The target was the CID domain of human calcium homeostasis endoplasmic reticulum protein: ETQLDMNEFDNLLQPIIDTCTKDAISAGKNWMFSNAKSPPHCELMAGHLRNRITADGAHFELRLHLIYLINDVLHHCQRKQARELLAALQKVVVPIYCTSFLAVEEDKQQKIARLLQLWEKNGYFDDSIIQQLQSPALGLG

The starting design was a 74-residue minibinder: MSRRELERLYRRAARRLVREFRRERGLRRDYAVDIRPNLDRGSIEIKLYAGNRVYEFLLWFDEDDGEVYLVYEL

Predicted structure:
């Protein structure tokens, strides 16, 4: 039986959405690591982020700031060798990135694309995922 | 790596970002840059003043290898 306090998660996500400070992102990341107890727990967290970010009507700042949270988590997963949480995020990153990228005009797309450059450099994703991120319309197909 | 070496790496990365951003956006004249390292947090804040716009970036660094692992534009 897999259970997480999603109200607590959302309470930590809101400051990230609103102001996106390093402290707010760290608090969200720390919660995710504290609750990454099993593959199903990791999948619930990743799925929750996917649902929030890809929701119809989600504004750009919400999408961008939560993607920044995901970026921080990916970095620390690699350092801590947290394979289960990394794998869960790998399963949702394509809809997250591609939905966010396609929803906005070029100026905002460039903000999101800077993260893709870092993700390629840091090796968080295999070539198949990277190719889908580089062609967002096909990634959602 | 010493704190002085880290600051040099942070500032080099920040200057590279600014150059690349200016090239991408065609911001080649009349700009000013404010770069503020925070070695204790492993970060650097950048404000680029170009025309009527202010562009803000926060870079986060891995302290072991000095590599940037977050670039976000505010």
């Amino acid at each position: 039986e897999t259970q997480l306090d999603m109200n607590e998660f959302d309470n930590l996500l809101q400051p990230i959405i609103d102001t996106c400070t390093k402290d707010a992102i760290s608090a969200g990341k720390n919660w995710m690591f504290s609750n990454a107890k099993s593959p199903p727990h990791c999948e619930l967290m990743a799925g929750h982020l996917r649902n929030r970010i890809t929701a119809d009507g989600a504004h750009f700042e919400l999408r961008l700031h939560l993607i920044y949270l995901i970026n921080d988590v990916l970095h620390h997963c690699q350092r801590k060798q947290a394979r289960e949480l990394l794998a869960a995020l790998q399963k949702v990153v394509v809809p997250i990135y591609c939905t966010s990228f396609l929803a906005v005009e070029e100026d905002k797309q460039q903000k999101i694309a800077r993260l893709l450059q870092l993700w390629e450099k840091n090796g968080y994703f295999d070539d198949s995922i990277i190719q889908q991120l580089q062609s967002p319309a096909l990634g959602l197909g | 790596m010493s704190r002085r070496e880290l600051e040099r790496l942070y500032r080099r990365a920040a200057r590279r970002l600014v150059r690349e951003f200016r090239r991408e956006r065609g911001l080649r004249r009349d700009y000013a840059v404010d770069i503020r390292p925070n070695l204790d947090r492993g970060s650097i804040e950048i404000k680029l003043y170009a025309g009527n716009r202010v562009y803000e970036f926060l870079l986060w660094f891995d302290e072991d290898d000095g590599e940037v692992y977050l670039v976000y534009e505010l």

The site was mostly helical. It ran from the target's Cys20 and Lys22, across Tyr68, Asn71 and His75, to a positively charged stretch bearing Lys111, Arg114 and Lys121. The binder met it chiefly with its fourth strand, supported by its third strand and first helix.

All structures and binding effects here were computed, not observed. Each mutant was built on and compared with the working design, the best so far. Changed residues are always the binder's, and the partners they touched are the target's.

## Mutant 1: Tyr72 and Glu73

On the fourth strand, glutamine went in place of Tyr72 and isoleucine in place of Glu73. The tyrosine had rested against Cys20 and Tyr68. The glutamate had a backbone hydrogen bond to Tyr68, contact with Lys111 and a salt bridge to Arg114.

The computed call was that binding was probably down. No reliable bound structure emerged to explain why, and both changes were dropped.

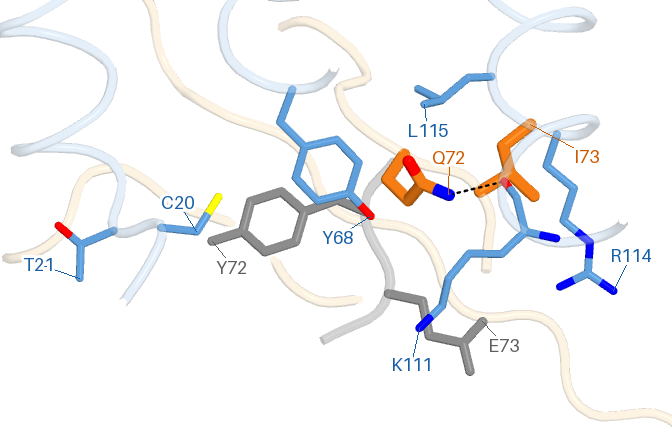
Glutamine in place of Tyr72 and isoleucine in place of Glu73, with old side chains gray, new ones orange and target residues, including Cys20, Tyr68 and Arg114, blue. Only one of the repeated predictions is pictured each time, with dashes for its possible hydrogen bonds; the discussion ignores those that don't recur across predictions.

## Mutant 2: Arg25

The first helix took glutamine in place of Arg25, which had paired with Asp107 while sitting near the like-charged Arg114.

Predicted binding deteriorated, and the starting design stayed. The mutant could not be placed with confidence, but the Asp107 salt bridge may have been a needed anchor in this setting.

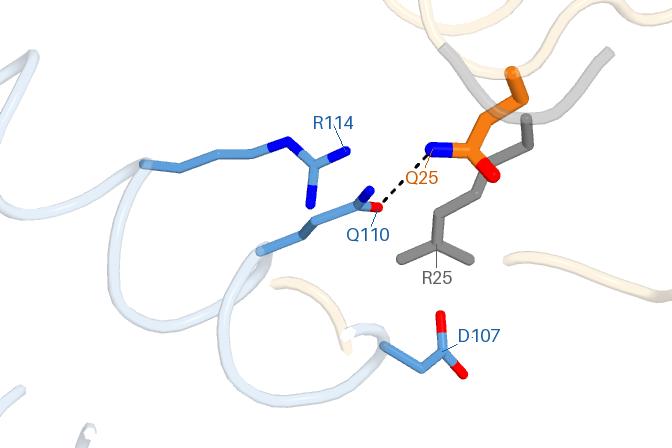
Glutamine in place of Arg25, with target Asp107, Gln110 and Arg114.

## Mutant 3: Val71 and Tyr72

Alanine went in place of Val71, which had touched Leu118, and glutamine in place of Tyr72, the neighbor of Cys20 and Tyr68.

The pair was predicted to enhance affinity and entered the working design. Ala71 only grazed Tyr68 and Asn71, while Gln72 kept the Tyr68 contact and hydrogen-bonded to Cys20's backbone. The binder's Gly42 and Leu70 gained backbone hydrogen bonds, and its Glu67 switched from Lys121 to Arg79. Smaller side chains may have let the strand settle closer, though neither change could claim the credit alone.

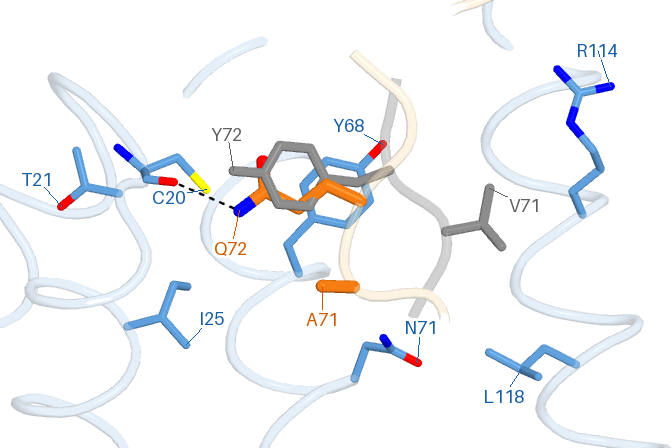
Alanine in place of Val71 and glutamine in place of Tyr72, with target Cys20, Tyr68, Asn71 and Leu118.

## Mutant 4: Trp60 and Glu73

Phenylalanine went in place of Trp60, which had reached from the third strand to Lys22, Ile25 and Asp72. Isoleucine went in place of Glu73, the partner of Arg114.

The binder was expected to bind far more weakly, and the mutant was discarded. Its placement was uncertain, though losing both a broad ring and a salt bridge was a plausible cause.

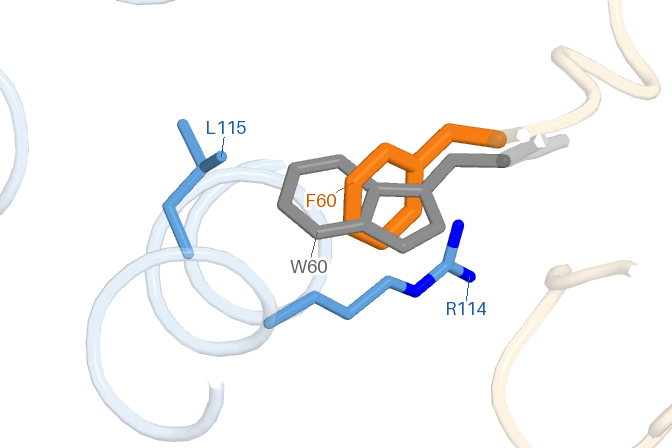
Phenylalanine in place of Trp60, with the old binder laid onto the new pose beside target Arg114 and Leu115.

## Mutant 5: Glu20 and Trp60

This mutant carried tyrosine in place of Glu20, a first-helix residue that had brushed Lys121, and glutamine in place of Trp60, beside Lys22, Ile25 and Asp72.

Predicted affinity was severely compromised, and neither change was kept. No dependable complex appeared. Glutamine may have been too small and polar to stand in for tryptophan.

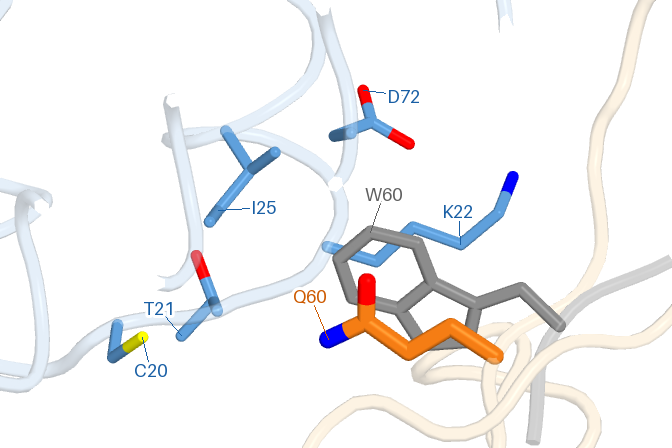
Glutamine in place of Trp60, with target Lys22, Ile25 and Asp72.

## Mutant 6: Arg25 and Trp60

Glutamine went in place of Arg25, by now hydrogen-bonded to Gln110 and still near Arg114. Phenylalanine went in place of Trp60, at the patch around Ile25.

The predicted outcome was a large loss of affinity, so the working design stood. Without a trustworthy structure, the contacts offered no explanation.

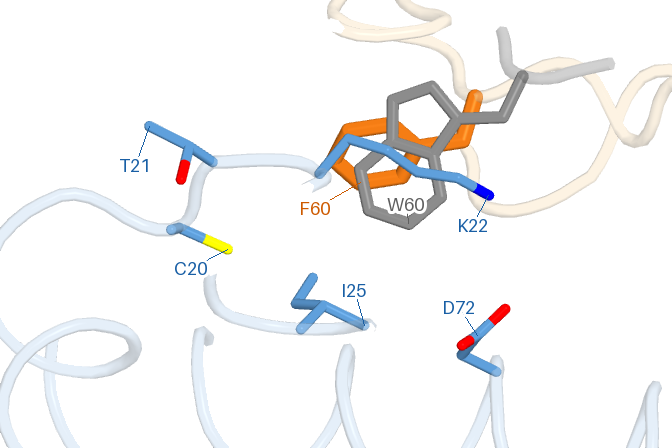
Phenylalanine in place of Trp60, with target Lys22, Ile25 and Asp72.

## Mutant 7: Arg25

Here the only change was glutamine in place of Arg25, the neighbor of Gln110 and Arg114.

Computed binding was sharply up, and this became the working design. Gln25 lightly touched Arg114, while the binder's Glu24 gained a salt bridge to Lys121 and its Leu70 met Leu118.

The same change had hurt the starting design, where Arg25 paired with Asp107. With that bridge already gone, removing a positive charge near Arg114 probably came cheaply, although the binder's Arg53 now approached Arg114. The result also pointed to Phe60 as the problem in mutant 6.

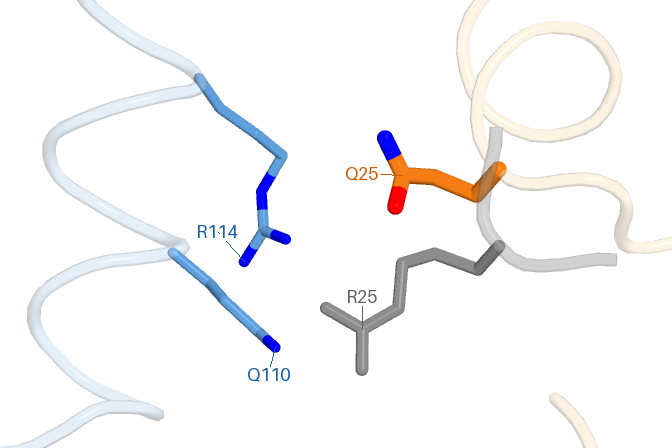
Glutamine in place of Arg25, with target Gln110 and Arg114.

## Mutant 8: Trp60 and Asp65

Phenylalanine in place of Trp60, at the Ile25 patch, came with tyrosine in place of Asp65, a loop residue salt-bridged to Arg79.

Modelled binding deteriorated greatly, and both were dropped. Tyr65 lay against Arg79 and hydrogen-bonded to its backbone. Phe60 no longer reached Asp72, and the binder's Arg41 and Gly42 lost their backbone bonds to Lys22, suggesting that the smaller ring unsettled this corner.

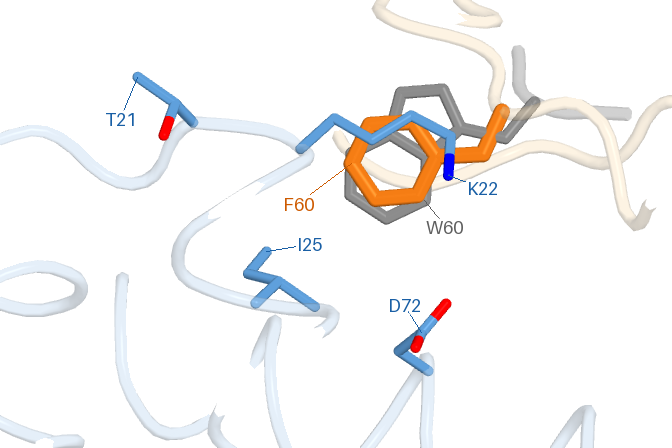
Phenylalanine in place of Trp60, with target Thr21, Lys22, Ile25 and Asp72.

## Mutant 9: Glu24

The first helix took aspartate in place of Glu24, the salt-bridge partner of Lys121.

The change was predicted to roughly preserve affinity and was not adopted. Asp24 made the same bridge, so either acid seemed long enough.

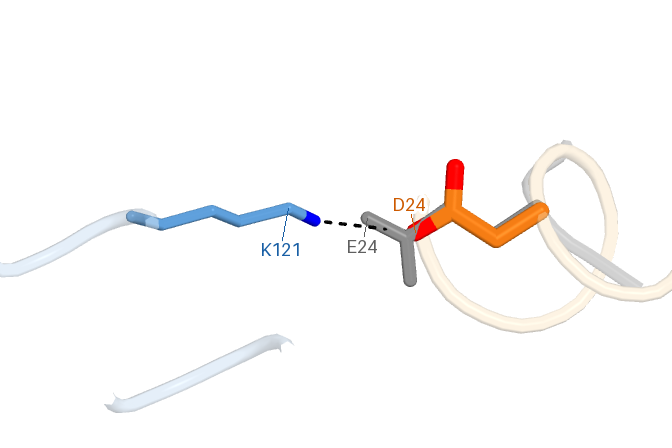
Aspartate in place of Glu24, with target Lys121.

## Mutant 10: Arg28

Proline went in place of Arg28, a loop residue with no lasting target contact.

The binder was expected to bind about as strongly as before, and Arg28 stayed. Proline also made no consistent contact, which probably explained the indifference.

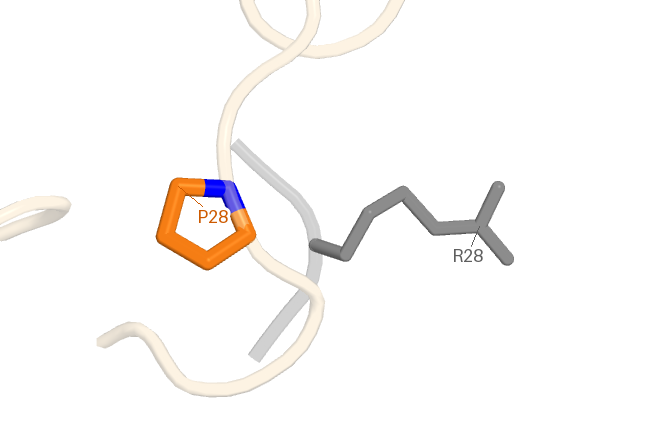
Proline in place of Arg28, with no target residue near enough to draw.

## Mutant 11: Trp60 and Glu73

Tyrosine went in place of Trp60, which had spanned Lys22, Ile25 and Asp72, and phenylalanine in place of Glu73, which had engaged Tyr68, Lys111 and Arg114.

Computed affinity was compromised, and the mutant was set aside. Tyr60 held only Lys22. Phe73 lay against Arg114 and Leu115 but could form no salt bridge. The new nonpolar contact apparently did not repay the combined losses.

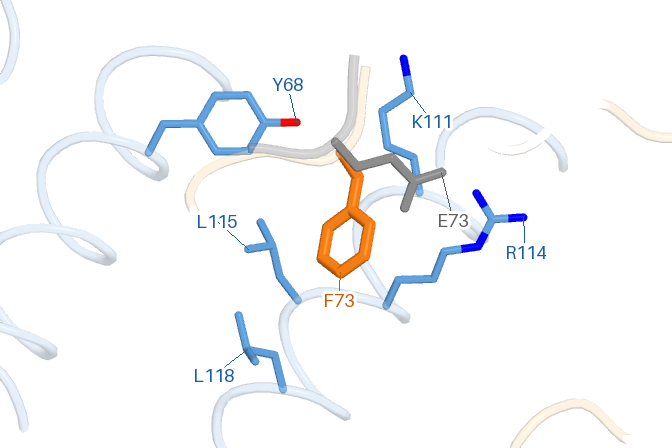
Phenylalanine in place of Glu73, with target Tyr68, Arg114 and Leu115.

## Mutant 12: Gln25 and Gln72

Histidine went in place of Gln25, which had skimmed Arg114, and tyrosine in place of Gln72, which had touched Tyr68 and bonded to Cys20.

The prediction was a loss of affinity, so both glutamines remained. His25 found no regular partner, Tyr72 lacked the Cys20 hydrogen bond, and the binder's Arg41 lost its links to Lys22 and Asp23. Either change could have been responsible.

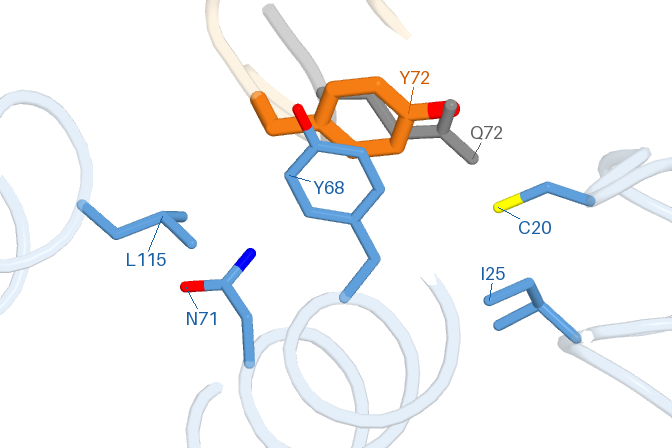
Tyrosine in place of Gln72, with target Cys20 and Tyr68.

## Mutant 13: Glu20 and Asp65

Aspartate went in place of Glu20, at the edge of Lys121, and tyrosine in place of Asp65, which had paired with Arg79.

Predicted binding was up, and both joined the working design. Asp20 had no persistent contact, while Tyr65 lay along Arg79 and hydrogen-bonded to its backbone. An aromatic ring suits arginine's long, flat-ended side chain, which may have outweighed the lost salt bridge, but neither change was tested alone.

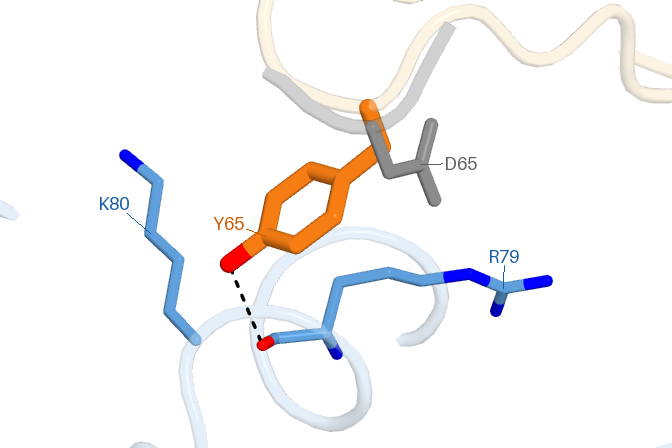
Tyrosine in place of Asp65, with target Arg79 and Lys80.

## Mutant 14: Trp60 and Glu73

The updated design received phenylalanine in place of Trp60, still at the Ile25 patch, and isoleucine in place of Glu73, still paired with Arg114.

Modelled binding deteriorated steeply, and neither was kept. Phe60 missed Asp72, and Ile73 touched Lys111, Arg114 and Leu115 with no charge to offer. Reduced ring coverage and the missing salt bridge may both have mattered.

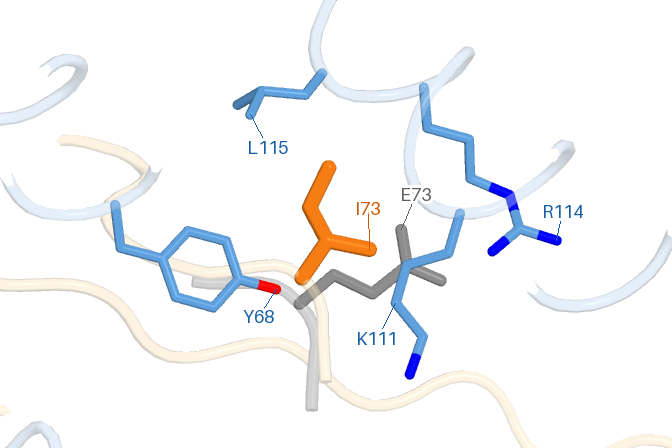
Isoleucine in place of Glu73, with target Lys111, Arg114 and Leu115.

## Mutant 15: Ile46 and Leu70

Valine went in place of both Ile46, a second-strand residue without a steady partner, and Leu70, which had touched Leu118 and made a backbone bond to Asn71.

The pair was predicted to leave affinity about level and was not carried forward. Val70 kept both contacts, so a shorter nonpolar side chain seemed sufficient.

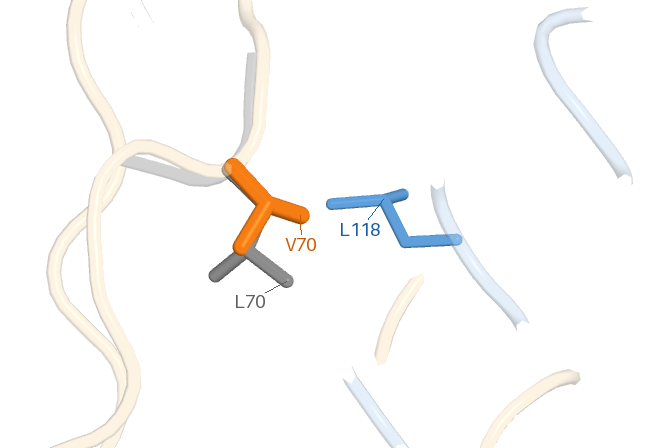
Valine in place of Leu70, with target Leu118.

## Mutant 16: Val18 and Leu70

Alanine in place of Val18, a first-helix residue with no stable target contact, accompanied valine in place of Leu70, next to Asn71 and Leu118.

Binding was expected to be about as strong as before, and the working design stood. Val70 again preserved both contacts, probably explaining why little changed.

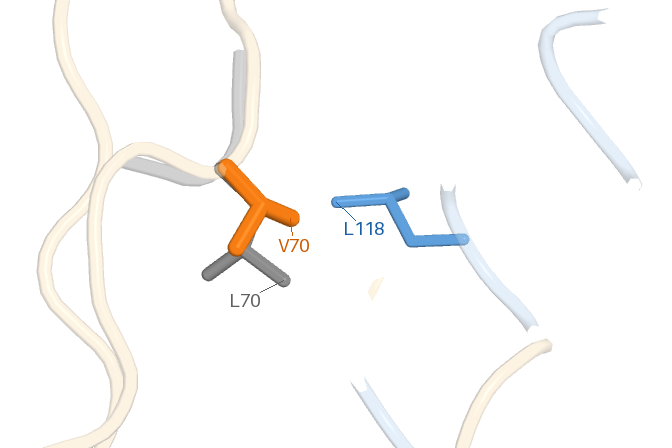
Valine in place of Leu70, beside target Leu118.

## Mutant 17: Tyr55 and Asp62

The third strand took tryptophan in place of Tyr55, which had grazed Arg114, and glutamine in place of Asp62, which had hydrogen-bonded to His75.

Predicted affinity was badly compromised, and both were rejected. With no convincing bound structure, crowding by tryptophan and a disturbed His75 bond remained guesses.

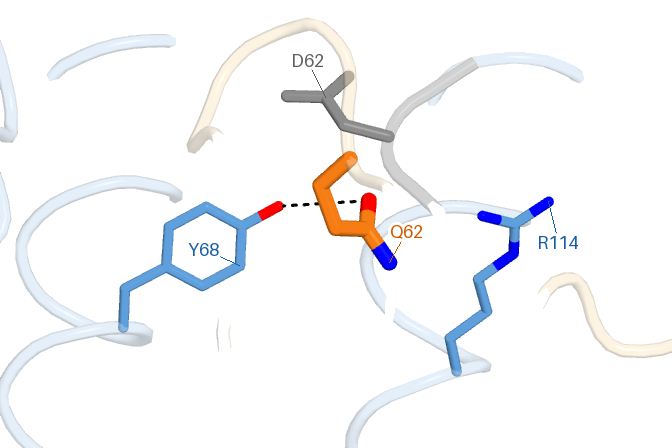
Glutamine in place of Asp62, with the old binder laid onto the new pose beside target Tyr68 and Arg114.

## What the target wanted

The best design was mutant 13, predicted to bind far better than the start: MSRRELERLYRRAARRLVRDFRREQGLRRDYAVDIRPNLDRGSIEIKLYAGNRVYEFLLWFDEDYGEVYLAQEL

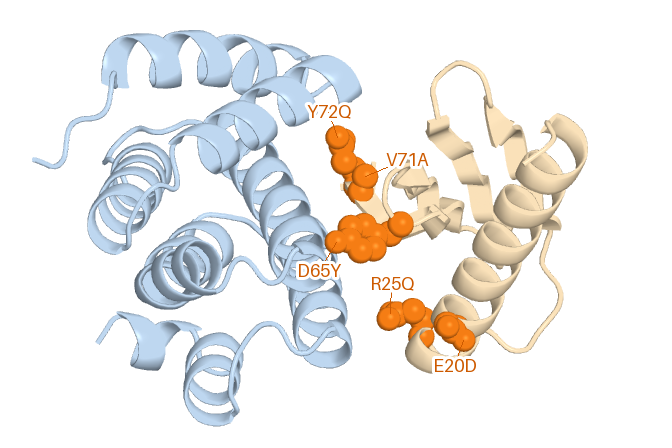
The final complex, with the target pale blue, the binder pale orange and side chains that differ from the start as orange spheres.

The predictions favored a binder whose residues 70 to 74 made backbone hydrogen bonds to the target's Tyr68, Asn71 and Lys111. Along that stretch, they accepted leucine or valine at 70 and preferred small Ala71 together with polar Gln72.

They also favored binder acids facing the target's positive charges: Glu73 at Arg114, Glu67 at Arg79, and either acid at position 24 for Lys121. Neutral Gln25 suited the binder once its bridge to Asp107 was gone, and Tyr65 against Arg79 did well in company with the binder's Asp20.

Above all, the predictions favored keeping the broad ring of Trp60 against the target's Lys22, Ile25 and Asp72. Every mutant that replaced Trp60 or Glu73 fared worse or probably worse, although neither was changed alone. The moves to avoid were shrinking position 60, trading the charge at 73 for a nonpolar side chain, and pairing tryptophan at 55 with glutamine at 62.